Antibody mutations at the interface with sporulation protein YabP

Target, YabP from Bacillota (possibly one domain of it): MENKGSPLYQLTLTNREVLSATGVLQVESFDDSQIVAATKLGPLVIKGEGLHITHLNLEEGQLTLEGVVSGIQYVEDRKAKLKTRSKGIMDRLFK

Starting antibody Fv: VH: EVQLVQSGAEVKKPGASVKVSCKASGYTFTIDVMHWVRQAPGQGLEWIGTIFLNTGKTTYRRKFQGRVTMTADTSTSTVYMELSSLRSEDTAVYYCARTNYEEHPAYVIDYWGQGTLVTVSS VL: DVQVTQSPSSLSASVGDRVTITCRSSQSRPPSSRHNYVSWYLHKPGKAPQLLIYEASNRASGVPDRFSGSGSGTDFTLTISSLQPEDFATYYCQQYYRTSYTFGQGTKVEIK

Co-folded model of the target and the binder:
């Protein structure tokens, strides 16, 4: 039985210093403490110290970064739900 | 065409502050990392610090920590460097310089402004 | 703190000469990295610095092939295979390490 040509998206971390990701659609924000990317597997947040992008090819969906990585998290897009949930808090803070 | 155009020369007294501007044109400003580098008379190049234009986060060389502030105004595509408590040894040509992530890795400084002479004398 | 030392601090040469400038860093790249974080710049009085070489050995766009870079670890070299009149300038190596950018003290190349 032959495997289908399903896309394989990978996230590789070496020594907490080098991170490579595939399926990257865009880099939404970055600095030396945090990189936020849109990916085929959802939004990806990478946290650390001294982070810098060493390779970016959006046509092939490739991102490589280096630094001291402290956090890797795929996140859900919850803007609509978060806005609804925070309504009571906002009323107390501003009224 | 990429251009980094800096503000004109300044003369300051010891203890004053100076704010140098760097206006970018010919490319998308917000994807850059901007650096400031200086050269004192008879000396080599010295990195001062870096601002990440996407987030506004800054990183300064330790020797300038507490005296330097870098900011950006994305509406005018302009980066600023302010250096306070000036001393005679701060006399130098100050350069802004960029890294563009689409062209080079983040650690590569690929384009430089013309420089701004700051003279600190009593 | 990273220290970057160039050698020599100055040299005299003639058009057509082969020129070699060395750069030594107190800090090597992280073991897991495949990148040499060293760049070379040309600087003439009254002009902005110009990128020549990045990642130790890659020529920047528009840089003539007489310029080459090599090295790894802590030792790096810029070579000009046949010096031209426009190459009389000061050359800086620069290392990136963990958010820090460190320039060598410069090498002035003068006409003999």
């Amino acid at each position: 039985m032959e495997n289908k040509g399903s896309p394989l998206y990978q996230l590789t971390l070496t020594n907490r210093e080098v991170l490579s990701a595939t399926g990257v659609l865009q880099v939404e924000s970055f600095d030396d403490s945090q990189i936020v990317a849109a990916t085929k597997l959802g939004p990806l947040v990478i946290k650390g110290e001294g982070l810098h992008i060493t390779h970016l090819n959006l046509e092939e969906g490739q991102l490589t970064l280096e630094g001291v990585v402290s956090g890797i998290q795929y996140v859900e897009d919850r803007k609509a739900k978060l806005k609804t949930r925070s309504k009571g808090i906002m009323d107390r803070l501003f009224k | 065409e990429v251009q980094l155009v800096q503000s004109g020369a300044e003369v300051k007294k010891p203890g004053a502050s100076v704010k140098v501007s760097c206006k970018a044109s010919g490319y998308t400003f917000t994807i850059d990392v901007m650096h400031w580098v200086r050269q004192a008379p008879g000396q080599g190049l010295e990195w001062i610090g870096t601002i990440f234009l996407n987030t506004g986060k800054t990183t300064y060389r330790r020797k300038f920590q507490g005296r330097v502030t870098m900011t950006a105004d994305t509406s005018t595509s302009t980066v600023y460097m302010e250096l306070s408590s000036l001393r005679s040894e701060d006399t130098a040509v100050y350069y802004c310089a960029r890294t563009n992530y689409e062209e080079h890795p983040a650690y590569v400084i690929d384009y430089w402004g013309q420089g701004t002479l700051v003279t600190v004398s009593s | 703190d990273v220290q970057v030392t160039q050698s020599p601090s100055s040299l005299s040469a003639s058009v057509g000469d082969r020129v070699t400038i060395t750069c030594r860093s107190s800090q090597s790249r992280p073991p897991s990295s495949r990148h040499n974080y060293v760049s070379w710049y040309l600087h003439k009085p009254g002009k902005a610095p110009q990128l020549l070489i990045y990642e130790a050995s890659n020529r920047a766009s528009g840089v003539p092939d007489r310029f080459s870079g090599s090295g790894s670890g802590t030792d790096f070299t810029l070579t000009i295979s046949s010096l031209q009149p426009e190459d009389f300038a000061t050359y800086y190596c620069q290392q990136y390490y963990r958010t820090s950018y460190t320039f060598g003290q410069g090498t002035k190349v003068e006409i003999k």

The site spans target strands and adjoining loops. The heavy chain meets S29, F30, D31, D32, I53 and T54, while the light chain meets N15, E17, G50, H52 and E66 and shares D32 and T54. Residues are numbered sequentially along each chain, not by an antibody scheme.

All structures and binding effects here are computed predictions, not laboratory measurements. Each candidate is made from the working design, the best so far, and compared with it.

1. Problem: Is binding preserved with heavy-chain F52Y + light-chain T99S? Solution: Preserved and greatly improved, by prediction. In CDR-H2, Y52 keeps the ring's packing against target F30, D31 and D32. In CDR-L3, S99 gives up target G50 but adds a hydrogen bond to D32, whose carboxylate suits a hydroxyl partner. As the pose shifts, light-chain S32 gains a backbone hydrogen bond to target E17, and heavy-chain Y101 leaves target I53. Neither mutation can be credited alone, and both enter the working design.

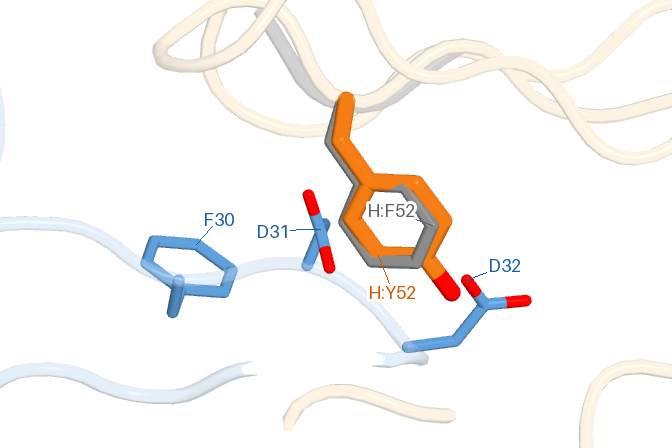
Heavy-chain F52Y beside target F30, D31 and D32, with the old binder laid onto the new pose, the old side chain gray, the new one orange and target residues blue. In every panel, a dashed line is a polar contact in that particular model; the description keeps to bonds found in a majority of the models.

2. Problem: Does heavy-chain A106G hold onto the target as well as before? Solution: Yes, and it is predicted to hold better. This CDR-H3 alanine rests against target I53, whereas glycine makes a backbone-to-backbone hydrogen bond with it. Heavy-chain Y101 also regains I53. A smaller, more flexible residue may fit this strand more easily. The mutation is kept.

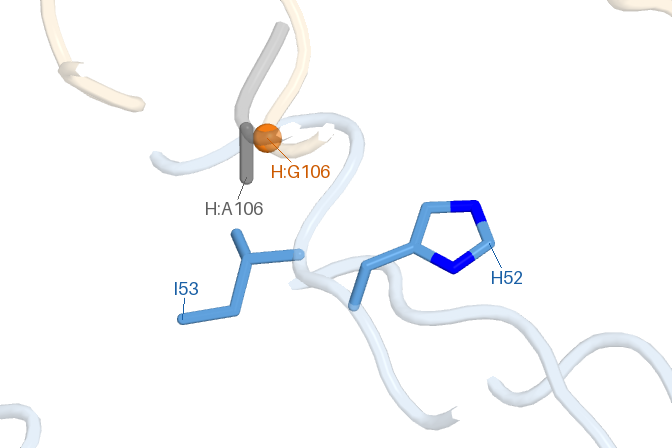
Heavy-chain A106G with target H52 and I53.

3. Problem: Is light-chain R98T any cause for worry? Solution: Yes, binding is predicted to worsen greatly. In CDR-L3, arginine forms a salt bridge with target E17 and lies against V68. Threonine has no lasting contact, probably for want of reach and charge. The pose shifts, and a new contact between heavy-chain I31 and target F30 does not compensate.

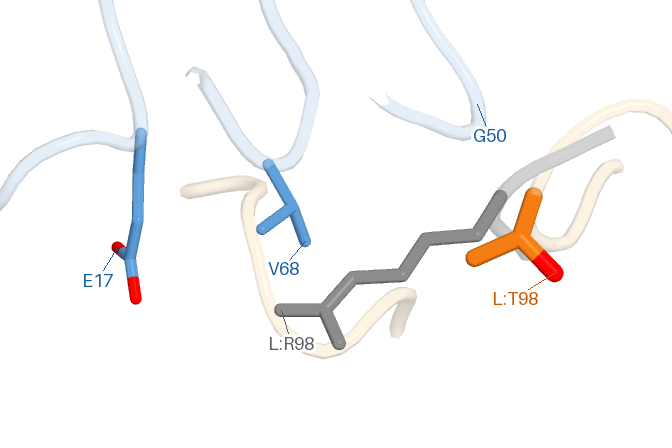
Light-chain R98T with target E17, G50 and V68.

4. Problem: Is light-chain P31D + S32Y better, worse or tied? Solution: Worse, in the prediction. In CDR-L1, tyrosine replaces serine's hydrogen bonds to target N15 and E17 with packing on T14 and N15. Aspartate loses proline's faint contacts and may be repelled by target E17. Either mutation could be responsible.

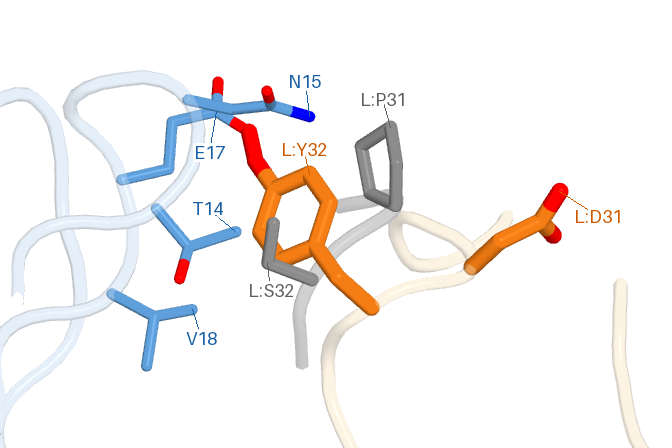
Light-chain P31D + S32Y with target T14, N15, E17 and V18, the old binder overlaid on the new pose.

5. Problem: Is binding preserved with heavy-chain K57Y + light-chain H35A? Solution: No, predicted binding is greatly reduced. K57 in CDR-H2 forms a salt bridge with target D32, while H35 in CDR-L1 touches target T54 and hydrogen-bonds to E66. The candidate cannot be placed reliably, so its contacts are unknown, but removing partners for two acidic residues is a plausible cause.

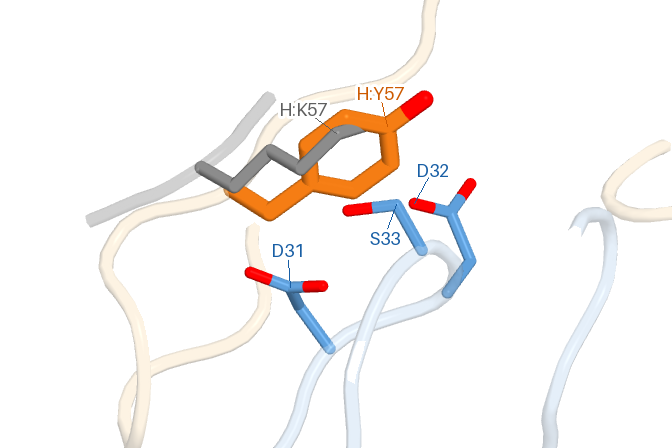
Heavy-chain K57Y with target D31, D32 and S33, the candidate overlaid on the earlier pose.

6. Problem: Does heavy-chain P105M hold on as well as the working design? Solution: Yes, and better still, by prediction. In CDR-H3, proline grazes target I53, and methionine only brushes T54 and F94. Elsewhere, heavy-chain I31 and Y101 gain packing on target I89 and L93 respectively, although heavy-chain G106 loses its backbone hydrogen bond. The benefit may be indirect, with proline's removal freeing the loop. M105 is carried forward.

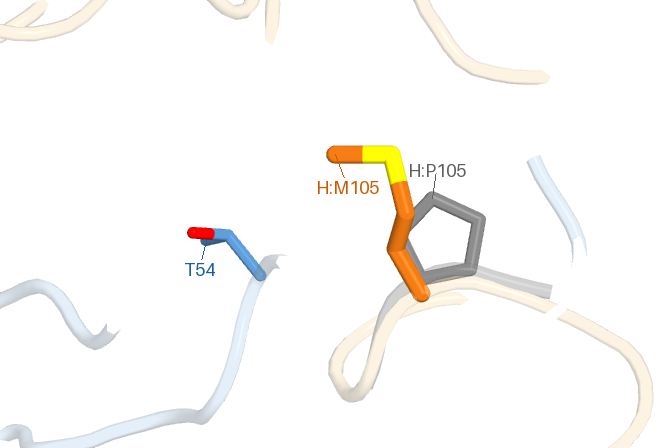
Heavy-chain P105M with target T54, the old binder overlaid on the new pose.

7. Problem: Should heavy-chain Y101F + light-chain Y37T raise concern? Solution: Yes, binding is expected to weaken. Lacking the hydroxyl, F101 in CDR-H3 keeps target F30 and I53 but loses M90 and L93. In CDR-L1, the short threonine loses tyrosine's hydrogen bonds to target H52 and E66. The backbone bond between light-chain S32 and target E17 also goes. The two mutations' costs cannot be separated.

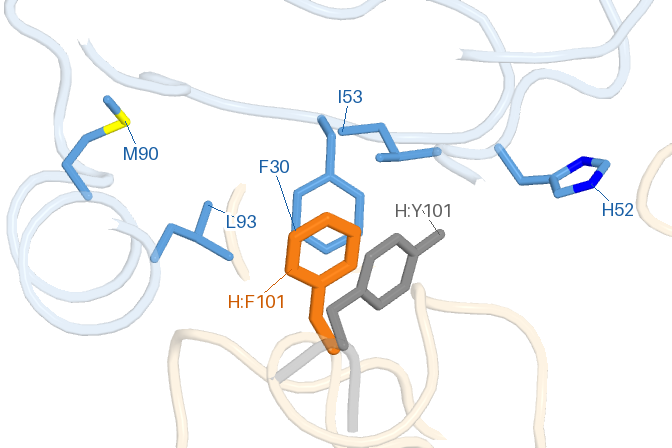
Heavy-chain Y101F with target F30, H52, I53, M90 and L93.

8. Problem: Which tag fits light-chain R98S: better, worse or tie? Solution: Worse, by a large predicted margin. Serine merely skims target G50, giving up the E17 salt bridge and V68 packing. Heavy-chain contacts with target I89 and L93 also disappear. Both serine and threonine fall short here, suggesting that a small hydroxyl side chain cannot replace a long, positive one.

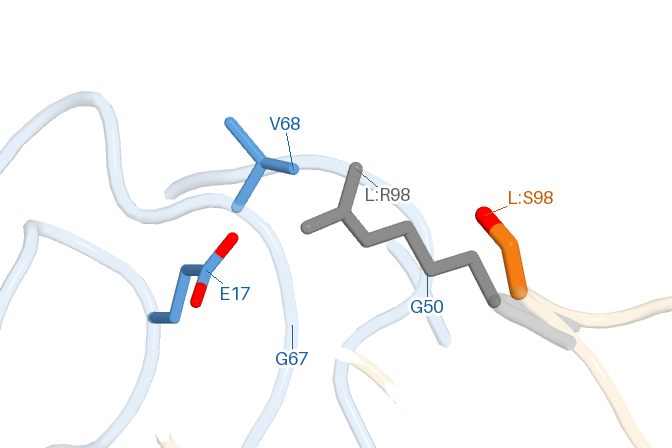
Light-chain R98S with target E17, G50, G67 and V68.

9. Problem: Is binding preserved with heavy-chain G106A? Solution: No, it is predicted to fall. Glycine lightly touches target H52 and I53, alanine grazes only I53, and heavy-chain Y101 loses its I53 packing. The working design already lacks the backbone hydrogen bond at this position, so glycine's advantage may lie in letting Y101 settle against the target.

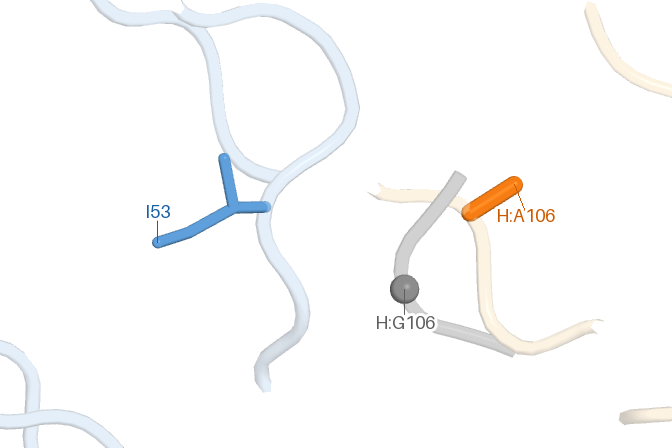
Heavy-chain G106A with target I53, the old binder overlaid on the new pose.

10. Problem: Does heavy-chain E102Q hold onto the target as well as before? Solution: No, its modelled hold is weaker. This CDR-H3 glutamate brushes the target loop from M90 to F94, while glutamine makes no consistent contact. Heavy-chain I31 gains target F30, to no net benefit. Since the two side chains are similar in size, lost attraction to target R92 is a possible reason.

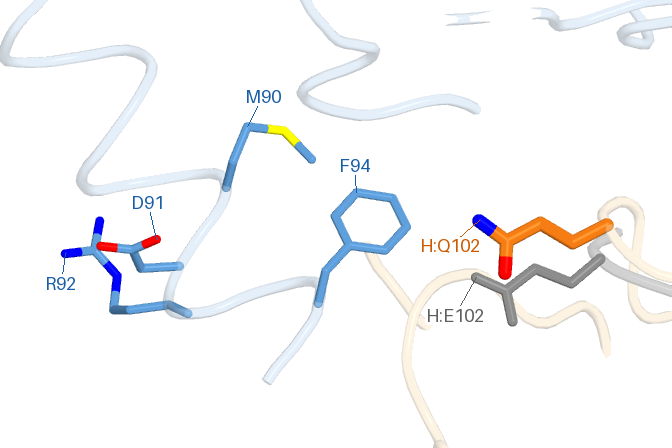
Heavy-chain E102Q with target M90, D91, R92 and F94.

11. Problem: Is light-chain Y96R + S99I anything to worry about? Solution: Yes, predicted binding is far worse. In CDR-L3, arginine still packs against and hydrogen-bonds to target H52. Isoleucine touches target D32 and G50 but cannot supply serine's hydrogen bond to D32. Light-chain S32 also loses hydrogen bonds, and light-chain H35 leaves target T54, suggesting that the pair disturbs neighbouring CDR-L1.

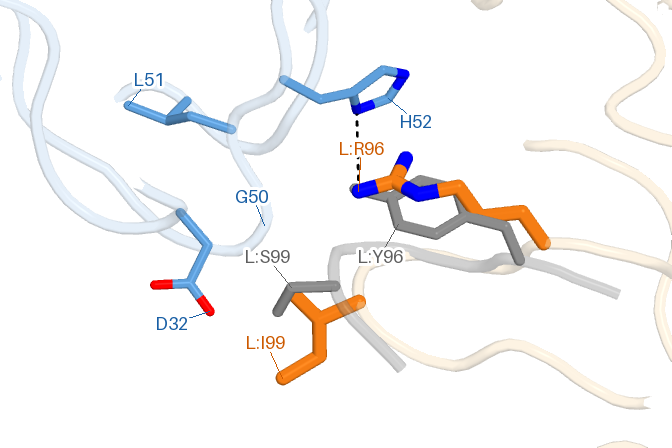
Light-chain Y96R + S99I with target D32, G50, L51 and H52.

12. Problem: Does heavy-chain K57N rate as better, worse or tied? Solution: Worse, as computed. Asparagine still rests against target D31, but a neutral hydrogen bond replaces the salt bridge to D32, and heavy-chain Y101 loses target L93. This acidic patch appears to prefer a positive partner.

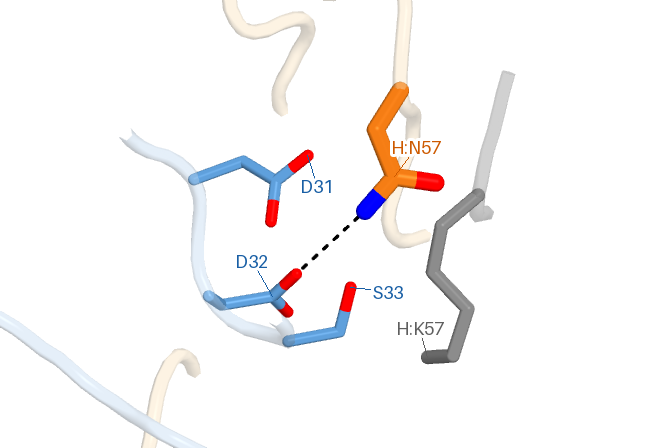
Heavy-chain K57N with target D31, D32 and S33.

13. Problem: Does light-chain S32N preserve binding? Solution: No, a reduction is predicted. Asparagine keeps hydrogen bonds to target N15 and E17 but loses the backbone bond to E17 and the packing on V18. Heavy-chain contacts with target I89 and L93 go too. Serine's small size probably lets CDR-L1 sit closer.

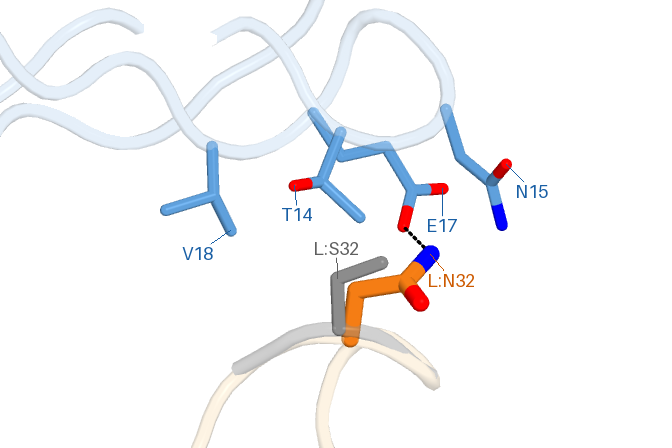
Light-chain S32N with target T14, N15, E17 and V18.

14. Problem: Does heavy-chain T55N + light-chain Y37N hold on as well as before? Solution: No, it is expected to hold less well. In CDR-H2, N55 keeps a hydrogen bond to target D31 but loses threonine's packing. N37 loses target H52 and E66, apparently too short, like threonine, to bridge them. Heavy-chain Y101 leaves target L93, while heavy-chain Y107 gains target T54. Neither mutation is tested alone.

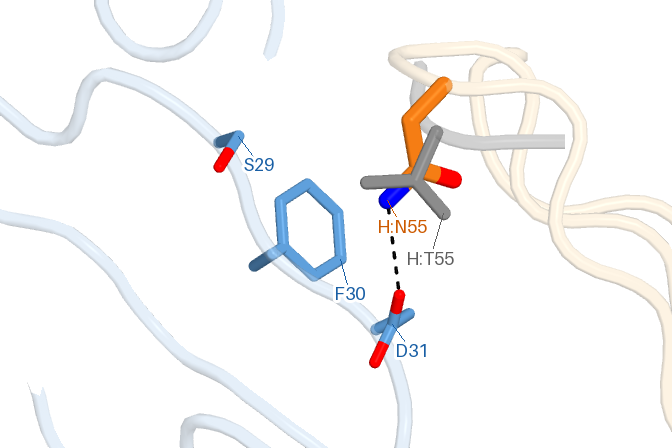
Heavy-chain T55N with target S29, F30 and D31.

15. Problem: Is concern about light-chain P30L warranted? Solution: Yes, binding is predicted to worsen. This CDR-L1 proline only grazes target E17, leucine finds no stable partner, and light-chain Y37 even gains packing on target E66. The contacts do not explain the result, though proline may help shape the loop.

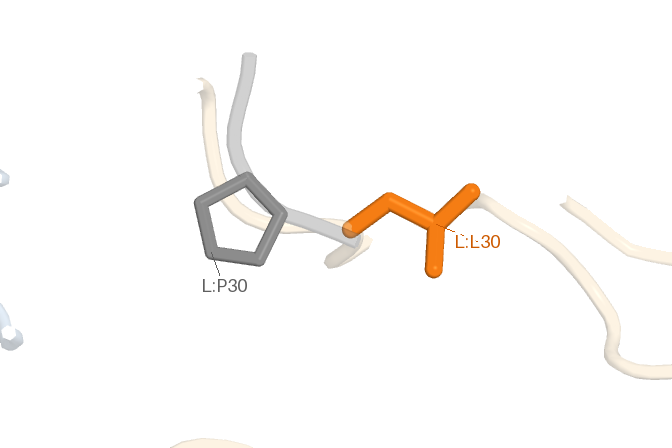
Light-chain P30L, the old binder overlaid on the new pose, with no target residue close enough to draw.

16. Problem: Is light-chain P31N better, worse or tied? Solution: Worse, by prediction. Proline lightly touches target N15 and E17, while asparagine brushes only E17. Neighbouring light-chain S32 loses its hydrogen bond to target N15, so the rigid proline may serve to position that serine.

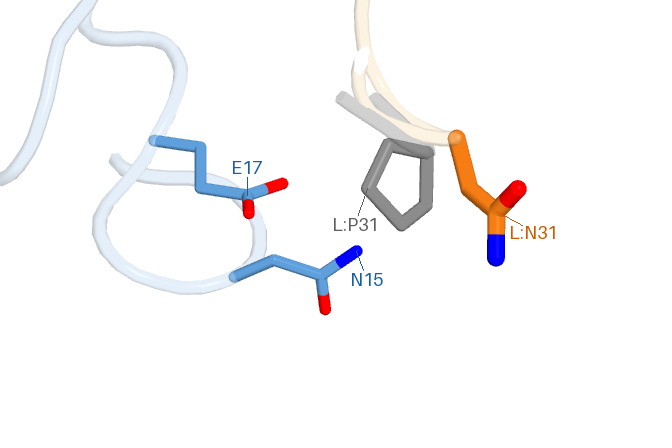
Light-chain P31N with target N15 and E17.

17. Problem: Is binding preserved with heavy-chain T59H + light-chain Y54W? Solution: No, predicted binding drops sharply. In CDR-H2, histidine hydrogen-bonds to target D32 as threonine does. At the light-chain framework position, neither tyrosine nor tryptophan makes lasting contact with the target. Both mutations add bulk, but the contacts leave the drop unexplained.

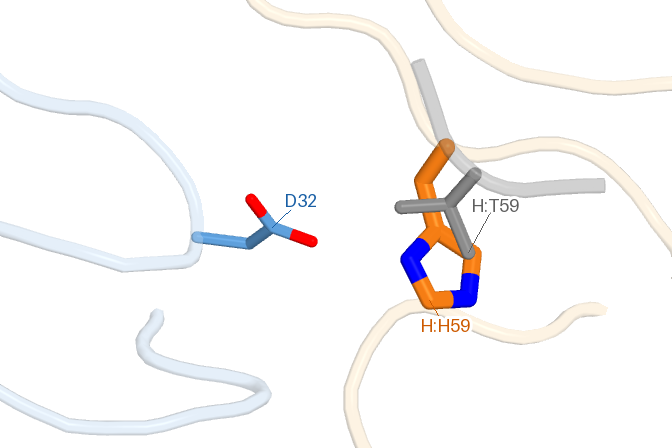
Heavy-chain T59H with target D32.

18. Problem: Does heavy-chain Y52D + light-chain S33P hold on as well as the working design? Solution: No, its predicted hold is far weaker, and no dependable pose emerges. Aspartate removes the ring lying across target F30, D31 and D32 and may repel the two acids. Proline in CDR-L1 cannot donate serine's hydrogen bond to target E66. Either or both could account for the loss.

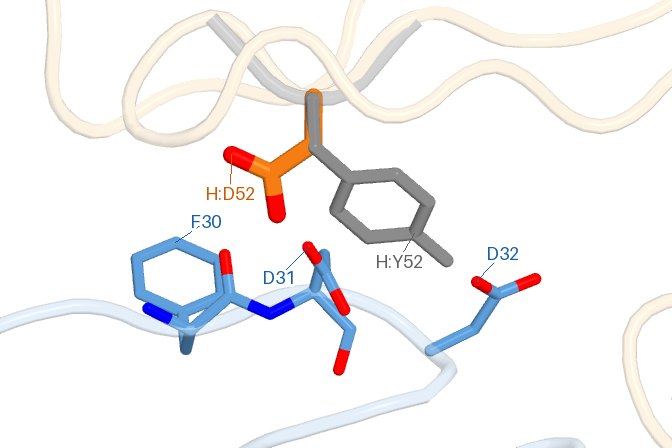
Heavy-chain Y52D with target F30, D31 and D32, the candidate overlaid on the earlier pose.

The best design overall is candidate 6, carrying heavy-chain F52Y + P105M + A106G and light-chain T99S. It is predicted to bind far better than the start, with a confidently modelled interface.

Final sequence: VH: EVQLVQSGAEVKKPGASVKVSCKASGYTFTIDVMHWVRQAPGQGLEWIGTIYLNTGKTTYRRKFQGRVTMTADTSTSTVYMELSSLRSEDTAVYYCARTNYEEHMGYVIDYWGQGTLVTVSS VL: DVQVTQSPSSLSASVGDRVTITCRSSQSRPPSSRHNYVSWYLHKPGKAPQLLIYEASNRASGVPDRFSGSGSGTDFTLTISSLQPEDFATYYCQQYYRSSYTFGQGTKVEIK

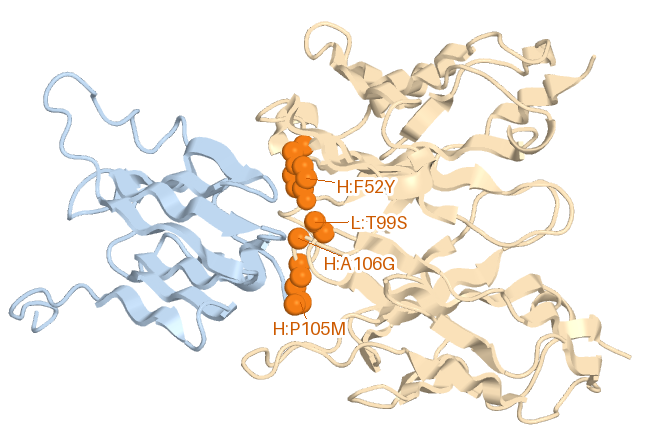
The whole final complex, with the target pale blue, the binder pale orange and side chains that differ from the start as orange spheres.

Around target F30, D31 and D32, the predictions favor an aromatic ring at heavy-chain 52, a positive charge at heavy-chain 57, and small hydroxyl side chains at heavy-chain 55 and 59 and light-chain 99. Target H52 and E66 are served by light-chain Y37, with light-chain Y96 also bonding to H52 and light-chain S33 to E66. Of these preferences, only the one at heavy-chain 57 is isolated by a single mutation.

Near target E17, the predictions favor long, positive light-chain R98 and small light-chain S32, preceded by prolines at 30 and 31. In the heavy chain's CDR-H3, they favor Y101 against hydrophobic target F30, I53, M90 and L93, with glutamate at 102, methionine over proline at 105 and glycine over alanine at 106. They weigh against neutralizing the salt bridges, shortening the contact tyrosines, enlarging the small interface residues and replacing the CDR-L1 prolines.